Side-chain changes in a nanobody designed against a YdhG-like protein

The target is a bacterial YdhG-like domain-containing protein: MTNRNPDVDAWFATYENPQKDLVQAVRNVMLAADSRLGEVIKWKAPTFVYKGNVASFFPRATRHVTLMFHTGASLPDPQGIFSGEGETGRSVQIADRADLDAKSEALQGLVRAWIAARDGSN

The starting nanobody, numbered sequentially along its chain, is: EVQLVESGGGLVQPGGSLTLSCAASGFTSSSAIEAWYRQAPGKKRELVAAIYPPSYIFYMDSVKGRFTISRDNAKNSVYLQMNSLRAEDTAVYYCARIEFGPRIKYSWGQGTLVTVSS

This is the structural model for those sequences.
Amino acid sequence: MTNRNPDVDAWFATYENPQKDLVQAVRNVMLAADSRLGEVIKWKAPTFVYKGNVASFFPRATRHVTLMFHTGASLPDPQGIFSGEGETGRSVQIADRADLDAKSEALQGLVRAWIAARDGSN
Amino acid sequence: EVQLVESGGGLVQPGGSLTLSCAASGFTSSSAIEAWYRQAPGKKRELVAAIYPPSYIFYMDSVKGRFTISRDNAKNSVYLQMNSLRAEDTAVYYCARIEFGPRIKYSWGQGTLVTVSS
Repeated sequence: MTNRNPDVDAWFATYENPQKDLVQAVRNVMLAADSRLGEVIKWKAPTFVYKGNVASFFPRATRHVTLMFHTGASLPDPQGIFSGEGETGRSVQIADRADLDAKSEALQGLVRAWIAARDGSN
Repeated sequence: EVQLVESGGGLVQPGGSLTLSCAASGFTSSSAIEAWYRQAPGKKRELVAAIYPPSYIFYMDSVKGRFTISRDNAKNSVYLQMNSLRAEDTAVYYCARIEFGPRIKYSWGQGTLVTVSS
């Protein structure tokens, strides 16, 4: 897909984490949800964007991949993959490739809900 | 107030088919996730199928190829065509409308029972 950003590729080139390959796999699942989803580096981490900041990786996690949805409390999660109970943020944790496969459609659903909300839907 | 009314549940043999209908009224937004959930005895409610705006469709793995969700905007109705039914599909089926924006609002129907007898 053409929604990849070379700055994020450069970030991965120097990224050292035992989960690096799984972080890349999660990145690919997210970008595949909709070609309008972009990515940038913010807060020293890959951050997905579409008319605002959708989610960022928490790059220091080593036992699973953590994806932080900054305003995830405002996104519907009908498949039930969010963790956290704060007023604004939610997270998704992915333990391995099998867990990613199990959560891939839910992750893409969150992206699609974000885009629908931002495209002038009420 | 959003109202959702399910119909079409019943008793059916394995391999049979049913169509569930959900008529919706009272909503002010045309943008929502429209979904079918089910709950078997002693189990948690689970998402079966959903239409994400504008038109992306999700199915849980165990129903892919057998169930079809659809929407008729003129009738404000959502349907679930269930084919090749199995005993494991026995559950109360609920339609749901999930309106999102600054606040998420779930609206639920009363549920309709589907029993697949062996």

All structures and binding outcomes described here come from computation, and none has been measured.

Round 1 makes the change I98->L in the binder's CDR3, and it is predicted to be neutral. I98 only grazes P76 and P78 in a target loop, and leucine grazes just P76. A few contacts shift elsewhere, but such a light touch seems to be served equally by either hydrophobic side chain. The starting design remains the current lead.

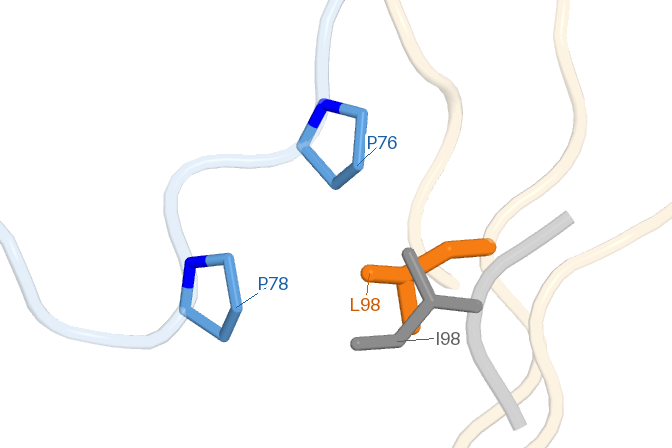
I98->L beside target P76 and P78, with the old side chain in gray, the new one in orange and target residues in blue. Dashes in these pictures mark polar contacts in a single prediction; the text counts only contacts that most of the models share.

Round 2 combines P54->D/F58->L in CDR2, and the variant ranks better. Binder P54 has no lasting contact, whereas D54 lies against target R112 and forms a salt bridge with it. The smaller L58 keeps phenylalanine's contact with target E105 but gives up Q79. Nearby, binder Y56 settles onto the target helix at Q108 and G109 and hydrogen bonds to the backbone of E105. The new charge pair is a plausible source of the gain, though the two changes cannot be judged separately. Both are carried forward.

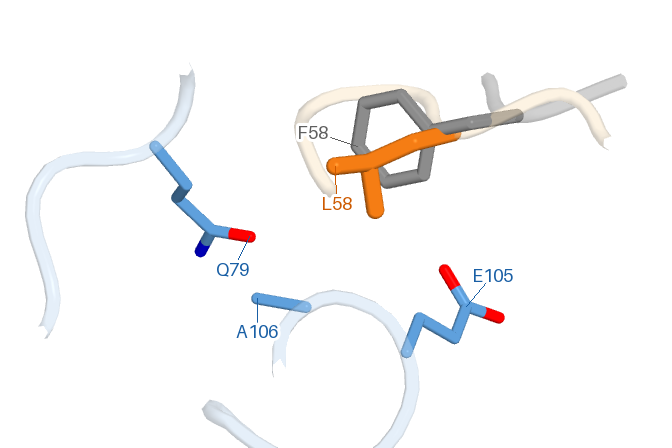
F58->L with target Q79, E105 and A106.

In round 3, S31->I in CDR1 gives a much higher predicted affinity. Serine hardly reaches target A116, while isoleucine rests against it. Binder Y52 also gains contacts with target P78 and A113, and binder I98 with target P76. A branched hydrophobic side chain probably suits this alanine-rich stretch of helix better than a small polar one. The variant becomes the current lead.

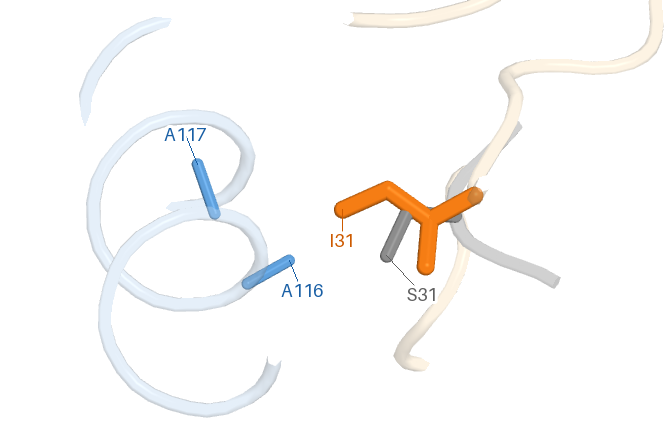
S31->I next to target A116 and A117.

Round 4 pairs Y52->K/Y106->E and ranks far worse. In the current lead, Y52 of CDR2 spans target P78 in the loop and G109 and A113 in the helix, while Y106 of CDR3 only brushes target D77 and P78. The variant cannot be placed reliably, so its contacts are unknown. Putting a charge into the nonpolar site around Y52 is the likelier cause, but either change could contribute. Neither is kept.

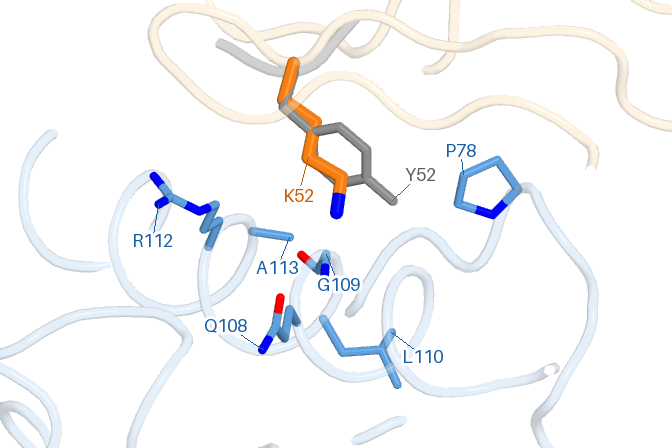
Y52->K, laid onto the earlier design's pose, among target residues including P78, G109, R112 and A113.

Round 5, F100->L/I104->A in CDR3, is expected to give a much weaker binder. L100 still touches target P76, A113 and A117, as phenylalanine does, and adds A116. A104 keeps target P76 and makes a backbone-to-backbone hydrogen bond with A73, but loses isoleucine's contacts with S74 and L75. Binder Y52 also leaves target P78 and A113. The smaller side chains may fill the interface less well, although this round cannot divide the cost between them. The pair is dropped.

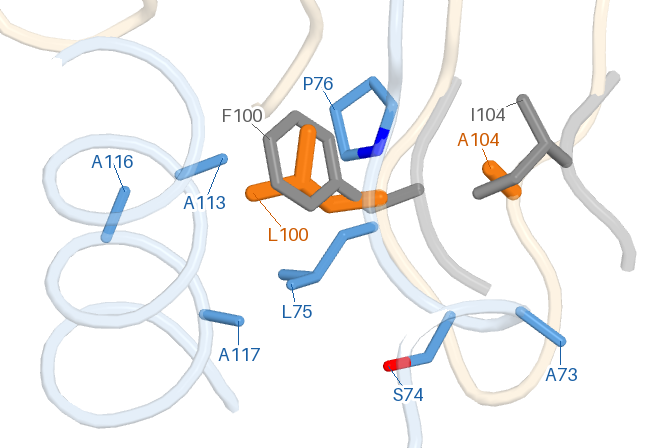
F100->L/I104->A with target A73 to P76, A113, A116 and A117.

With Y56->L in round 6, predicted affinity is far lower. This CDR2 tyrosine lies along target Q108, G109 and R112 and hydrogen bonds to the backbone of E105. Leucine retains only R112. It has neither a flat ring to lay over the glycine nor a hydroxyl to donate a hydrogen bond, which probably explains the loss. Y56 stays.

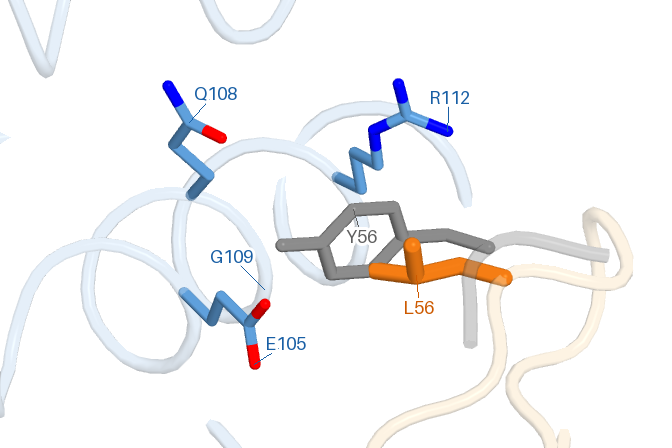
Y56->L against target E105, Q108, G109 and R112.

Round 7 tries L58->N in CDR2, a change predicted to be strongly deleterious. Leucine sits against target E105 and A106, and no dependable complex emerges with asparagine. The two side chains are similar in size, so polarity is the likely problem. The current lead keeps L58.

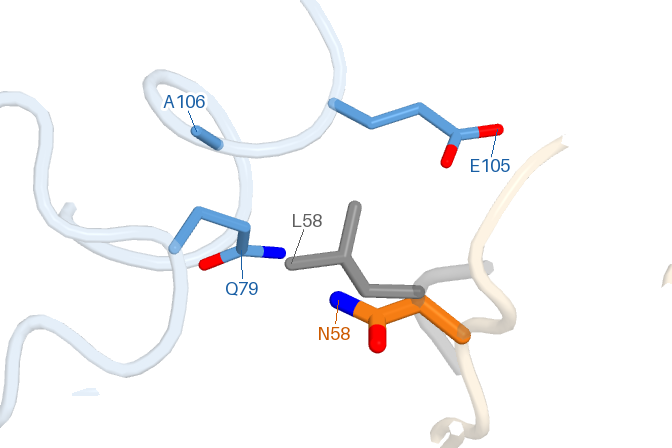
L58->N near target Q79, E105 and A106.

The round 8 variant, P53->Q/I98->F, ranks far worse. Q53 in CDR2 meets target A116 just as proline does, and F98 in CDR3 meets target P76 and P78 just as isoleucine does, so the direct contacts do not explain the result. Elsewhere, binder I31, I33 and Y52 lose their hold on target A116, P78 and A113, respectively. Added bulk at either position may push these neighbors away. Both changes are set aside.

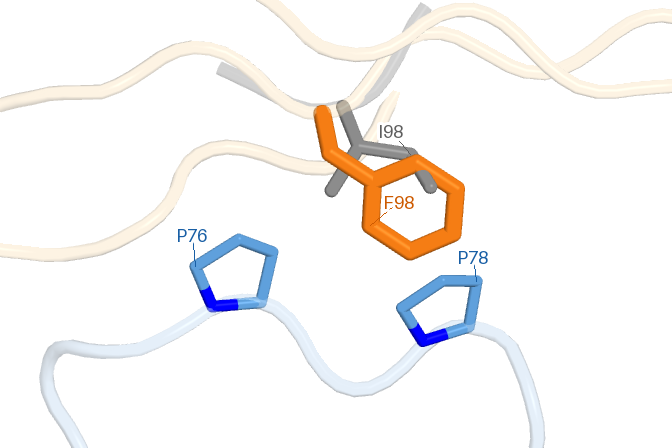
I98->F beside target P76 and P78.

Round 9 makes Y52->N, and predicted affinity is much lower. Tyrosine's contacts with target P78, G109 and A113 give way to an uncertain binding arrangement. Because this change stands alone, it shows what round 4 could not, that position 52 is sensitive in itself. Both results fit a need for a large ring between the target's loop and helix. Y52 is retained.

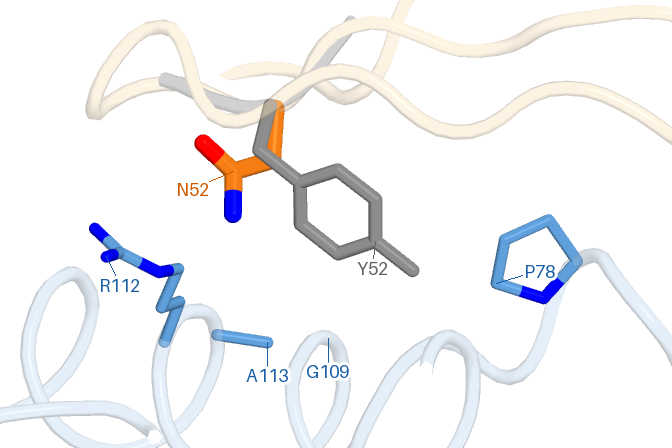
Y52->N, laid onto the earlier design's pose, with target P78, G109, R112 and A113.

In round 10, D54->Y/I98->M is predicted to be highly deleterious. Binder position 54 loses its salt bridge with target R112, and the tyrosine instead reaches A116 and G120, hydrogen bonding to the G120 backbone. M98 preserves isoleucine's contacts with target P76 and P78, but binder I33 and Y52 both leave P78, and binder R103 approaches the like-charged target R90. The lost charge pair is a reasonable suspect, though methionine may share the blame. The current lead is unchanged.

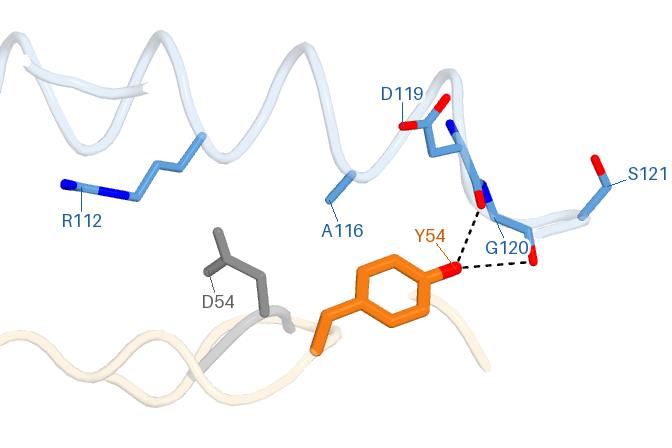
D54->Y with target R112, A116 and D119 to S121.

Round 11 introduces I33->T in CDR1, and the result is expected to be a far weaker binder. Isoleucine nestles against target P76 and P78, whereas the threonine variant has no trustworthy placement. Threonine keeps the branched shape but is shorter and carries a hydroxyl, which presumably makes it a poor partner for nonpolar proline rings. I33 remains.

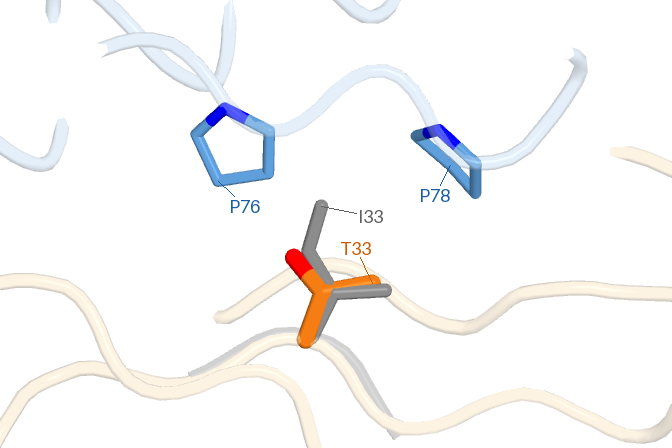
I33->T, laid onto the earlier design's pose, beside target P76 and P78.

Round 12 takes F100->L by itself, and it ranks far worse. Phenylalanine links target P76 in the loop to A113 and A117 in the helix, and this time the leucine complex is too uncertain to read. The change is therefore enough to cause a large loss without I104->A, whose own effect in round 5 remains unknown. A broad aromatic face seems to matter here, and F100 is kept.

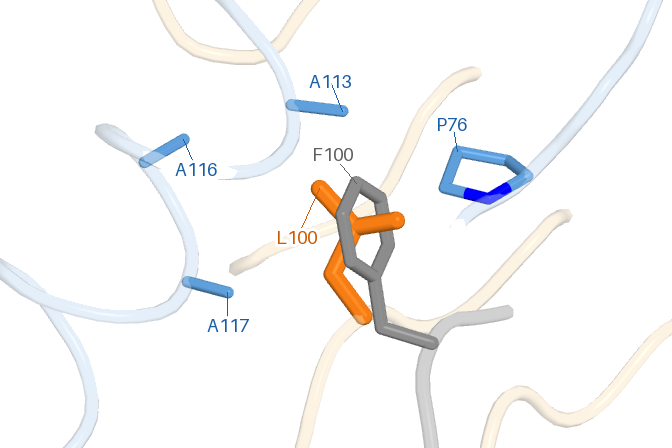
F100->L among target P76, A113, A116 and A117.

For I31->V/Y56->G in round 13, predicted affinity is far lower. Valine maintains isoleucine's contact with target A116. Glycine loses tyrosine's hydrogen bond to target E105 and its contacts with Q108 and G109, leaving only a faint touch on R112. Together with round 6, this points to the missing tyrosine as the probable main cause. Neither change goes forward.

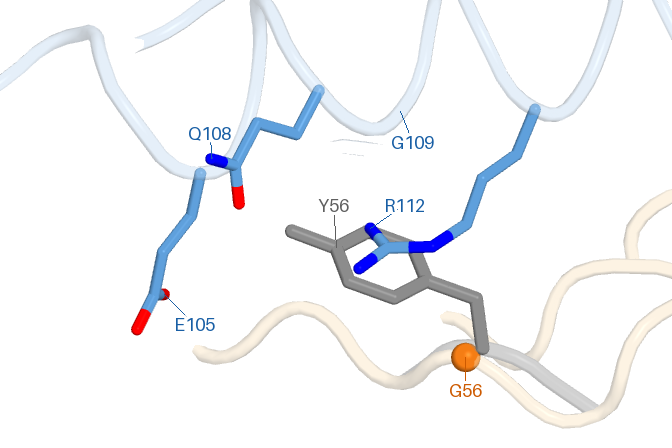
Y56->G against target E105, Q108, G109 and R112.

Round 14 makes P102->G in CDR3, and the variant ranks far better. Proline only skims target S74, and glycine has no persistent contact. Elsewhere, binder F100 gains target A116 and binder M60 gains Q79, while binder I31, Y52 and I98 lose target A116, P78 and P76, respectively. These exchanges do not account for so large a gain. One possibility is that glycine frees CDR3 to adopt a shape that proline restricts. This variant becomes the current lead.

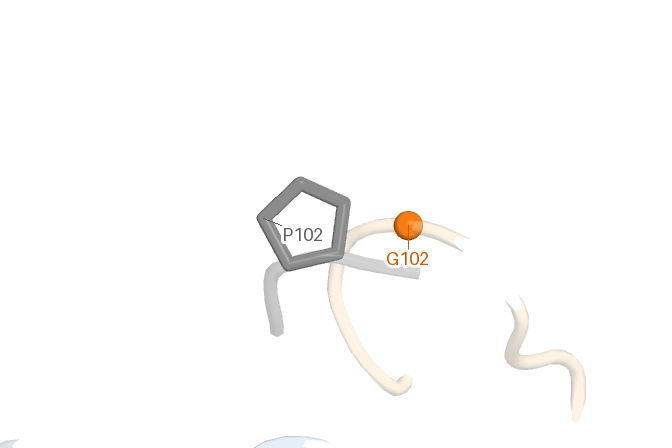
P102->G, with the old binder laid onto the new pose and no target residue close enough to be drawn.

In round 15, F100->Y is predicted to be neutral. Tyrosine keeps the contacts with target P76, A113 and A117, drops A116 and adds a hydrogen bond to the backbone of A113. Binder I31 picks up target A116 and A117. Set beside the leucine variants, this suggests that the ring is what counts and that the hydroxyl brings no net benefit. The current lead retains phenylalanine.

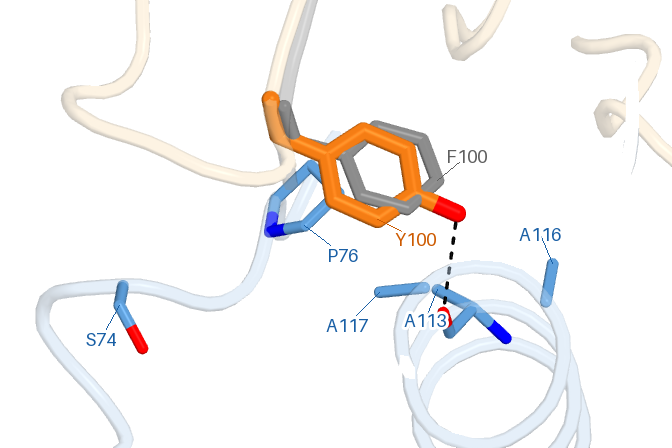
F100->Y with target S74, P76, A113, A116 and A117.

Round 16 tests I31->V alone, and predicted affinity is about the same. In the current lead, I31 rests on target G120, just beyond the helix, while valine lightly touches A116 and A117. The position appears to accept either branched hydrophobic residue without needing one fixed partner, which supports attributing the loss in round 13 to Y56->G. Isoleucine stays.

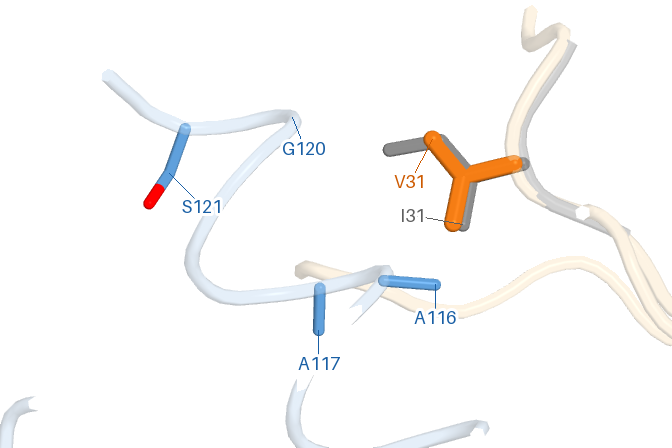
I31->V near target A116, A117, G120 and S121.

Round 17, Y56->E, is expected to produce a much weaker binder. Glutamate touches target R112 without forming a salt bridge, and tyrosine's contacts with E105, Q108 and G109 disappear. Binder Y52 also loses target A113. As with leucine and glycine, the missing ring and hydrogen bond are the likely cause, and a negative charge near the arginine does not compensate. The change is not kept.

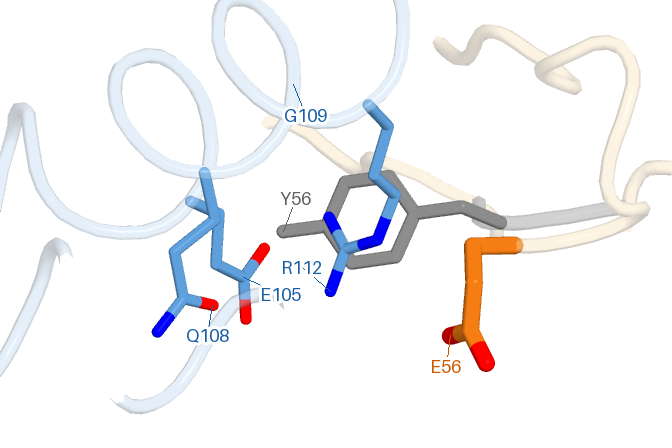
Y56->E against target E105, Q108, G109 and R112.

The best design overall is the round 14 variant, which carries S31->I/P54->D/F58->L/P102->G. It ranks far better than the start, and its interface is predicted with confidence. Its sequence is: EVQLVESGGGLVQPGGSLTLSCAASGFTSSIAIEAWYRQAPGKKRELVAAIYPDSYILYMDSVKGRFTISRDNAKNSVYLQMNSLRAEDTAVYYCARIEFGGRIKYSWGQGTLVTVSS

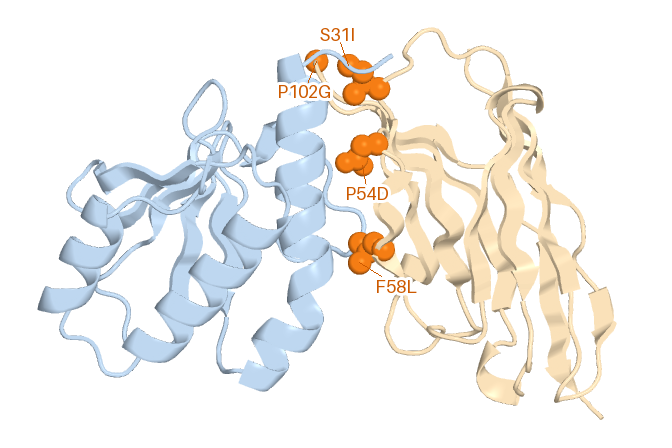
The whole final complex, with the target in pale blue, the binder in pale orange and the side chains that differ from the start as orange spheres.

The predictions favor a binder that covers both the target's loop around P76 and P78 and its helical face from E105 to A117. Aromatic side chains carry much of this interface: tyrosine at binder position 52 over target G109 and A113, tyrosine at 56 along the helix with a hydrogen bond to the E105 backbone, and phenylalanine or tyrosine at 100 between loop and helix. Around them, the preferred binder residues are aliphatic, with isoleucine at 33 against the prolines, isoleucine or valine at 31, and leucine at 58. Aspartate at 54 pairs with target R112, although its benefit is seen only together with L58, and glycine is strongly preferred to proline at 102. In the modelled framework, binder Y37, L47 and M60 meet the target loop and K64 forms a salt bridge with target E105, but no round tests them.

The predictions argue against replacing the rings at binder positions 52, 56 and 100 with nonaromatic side chains, and against small polar residues at 33 and 58. Larger residues at 53 and 98, tyrosine at 54, alanine at 104 and glutamate at 106 also call for caution, though each is seen only alongside another change.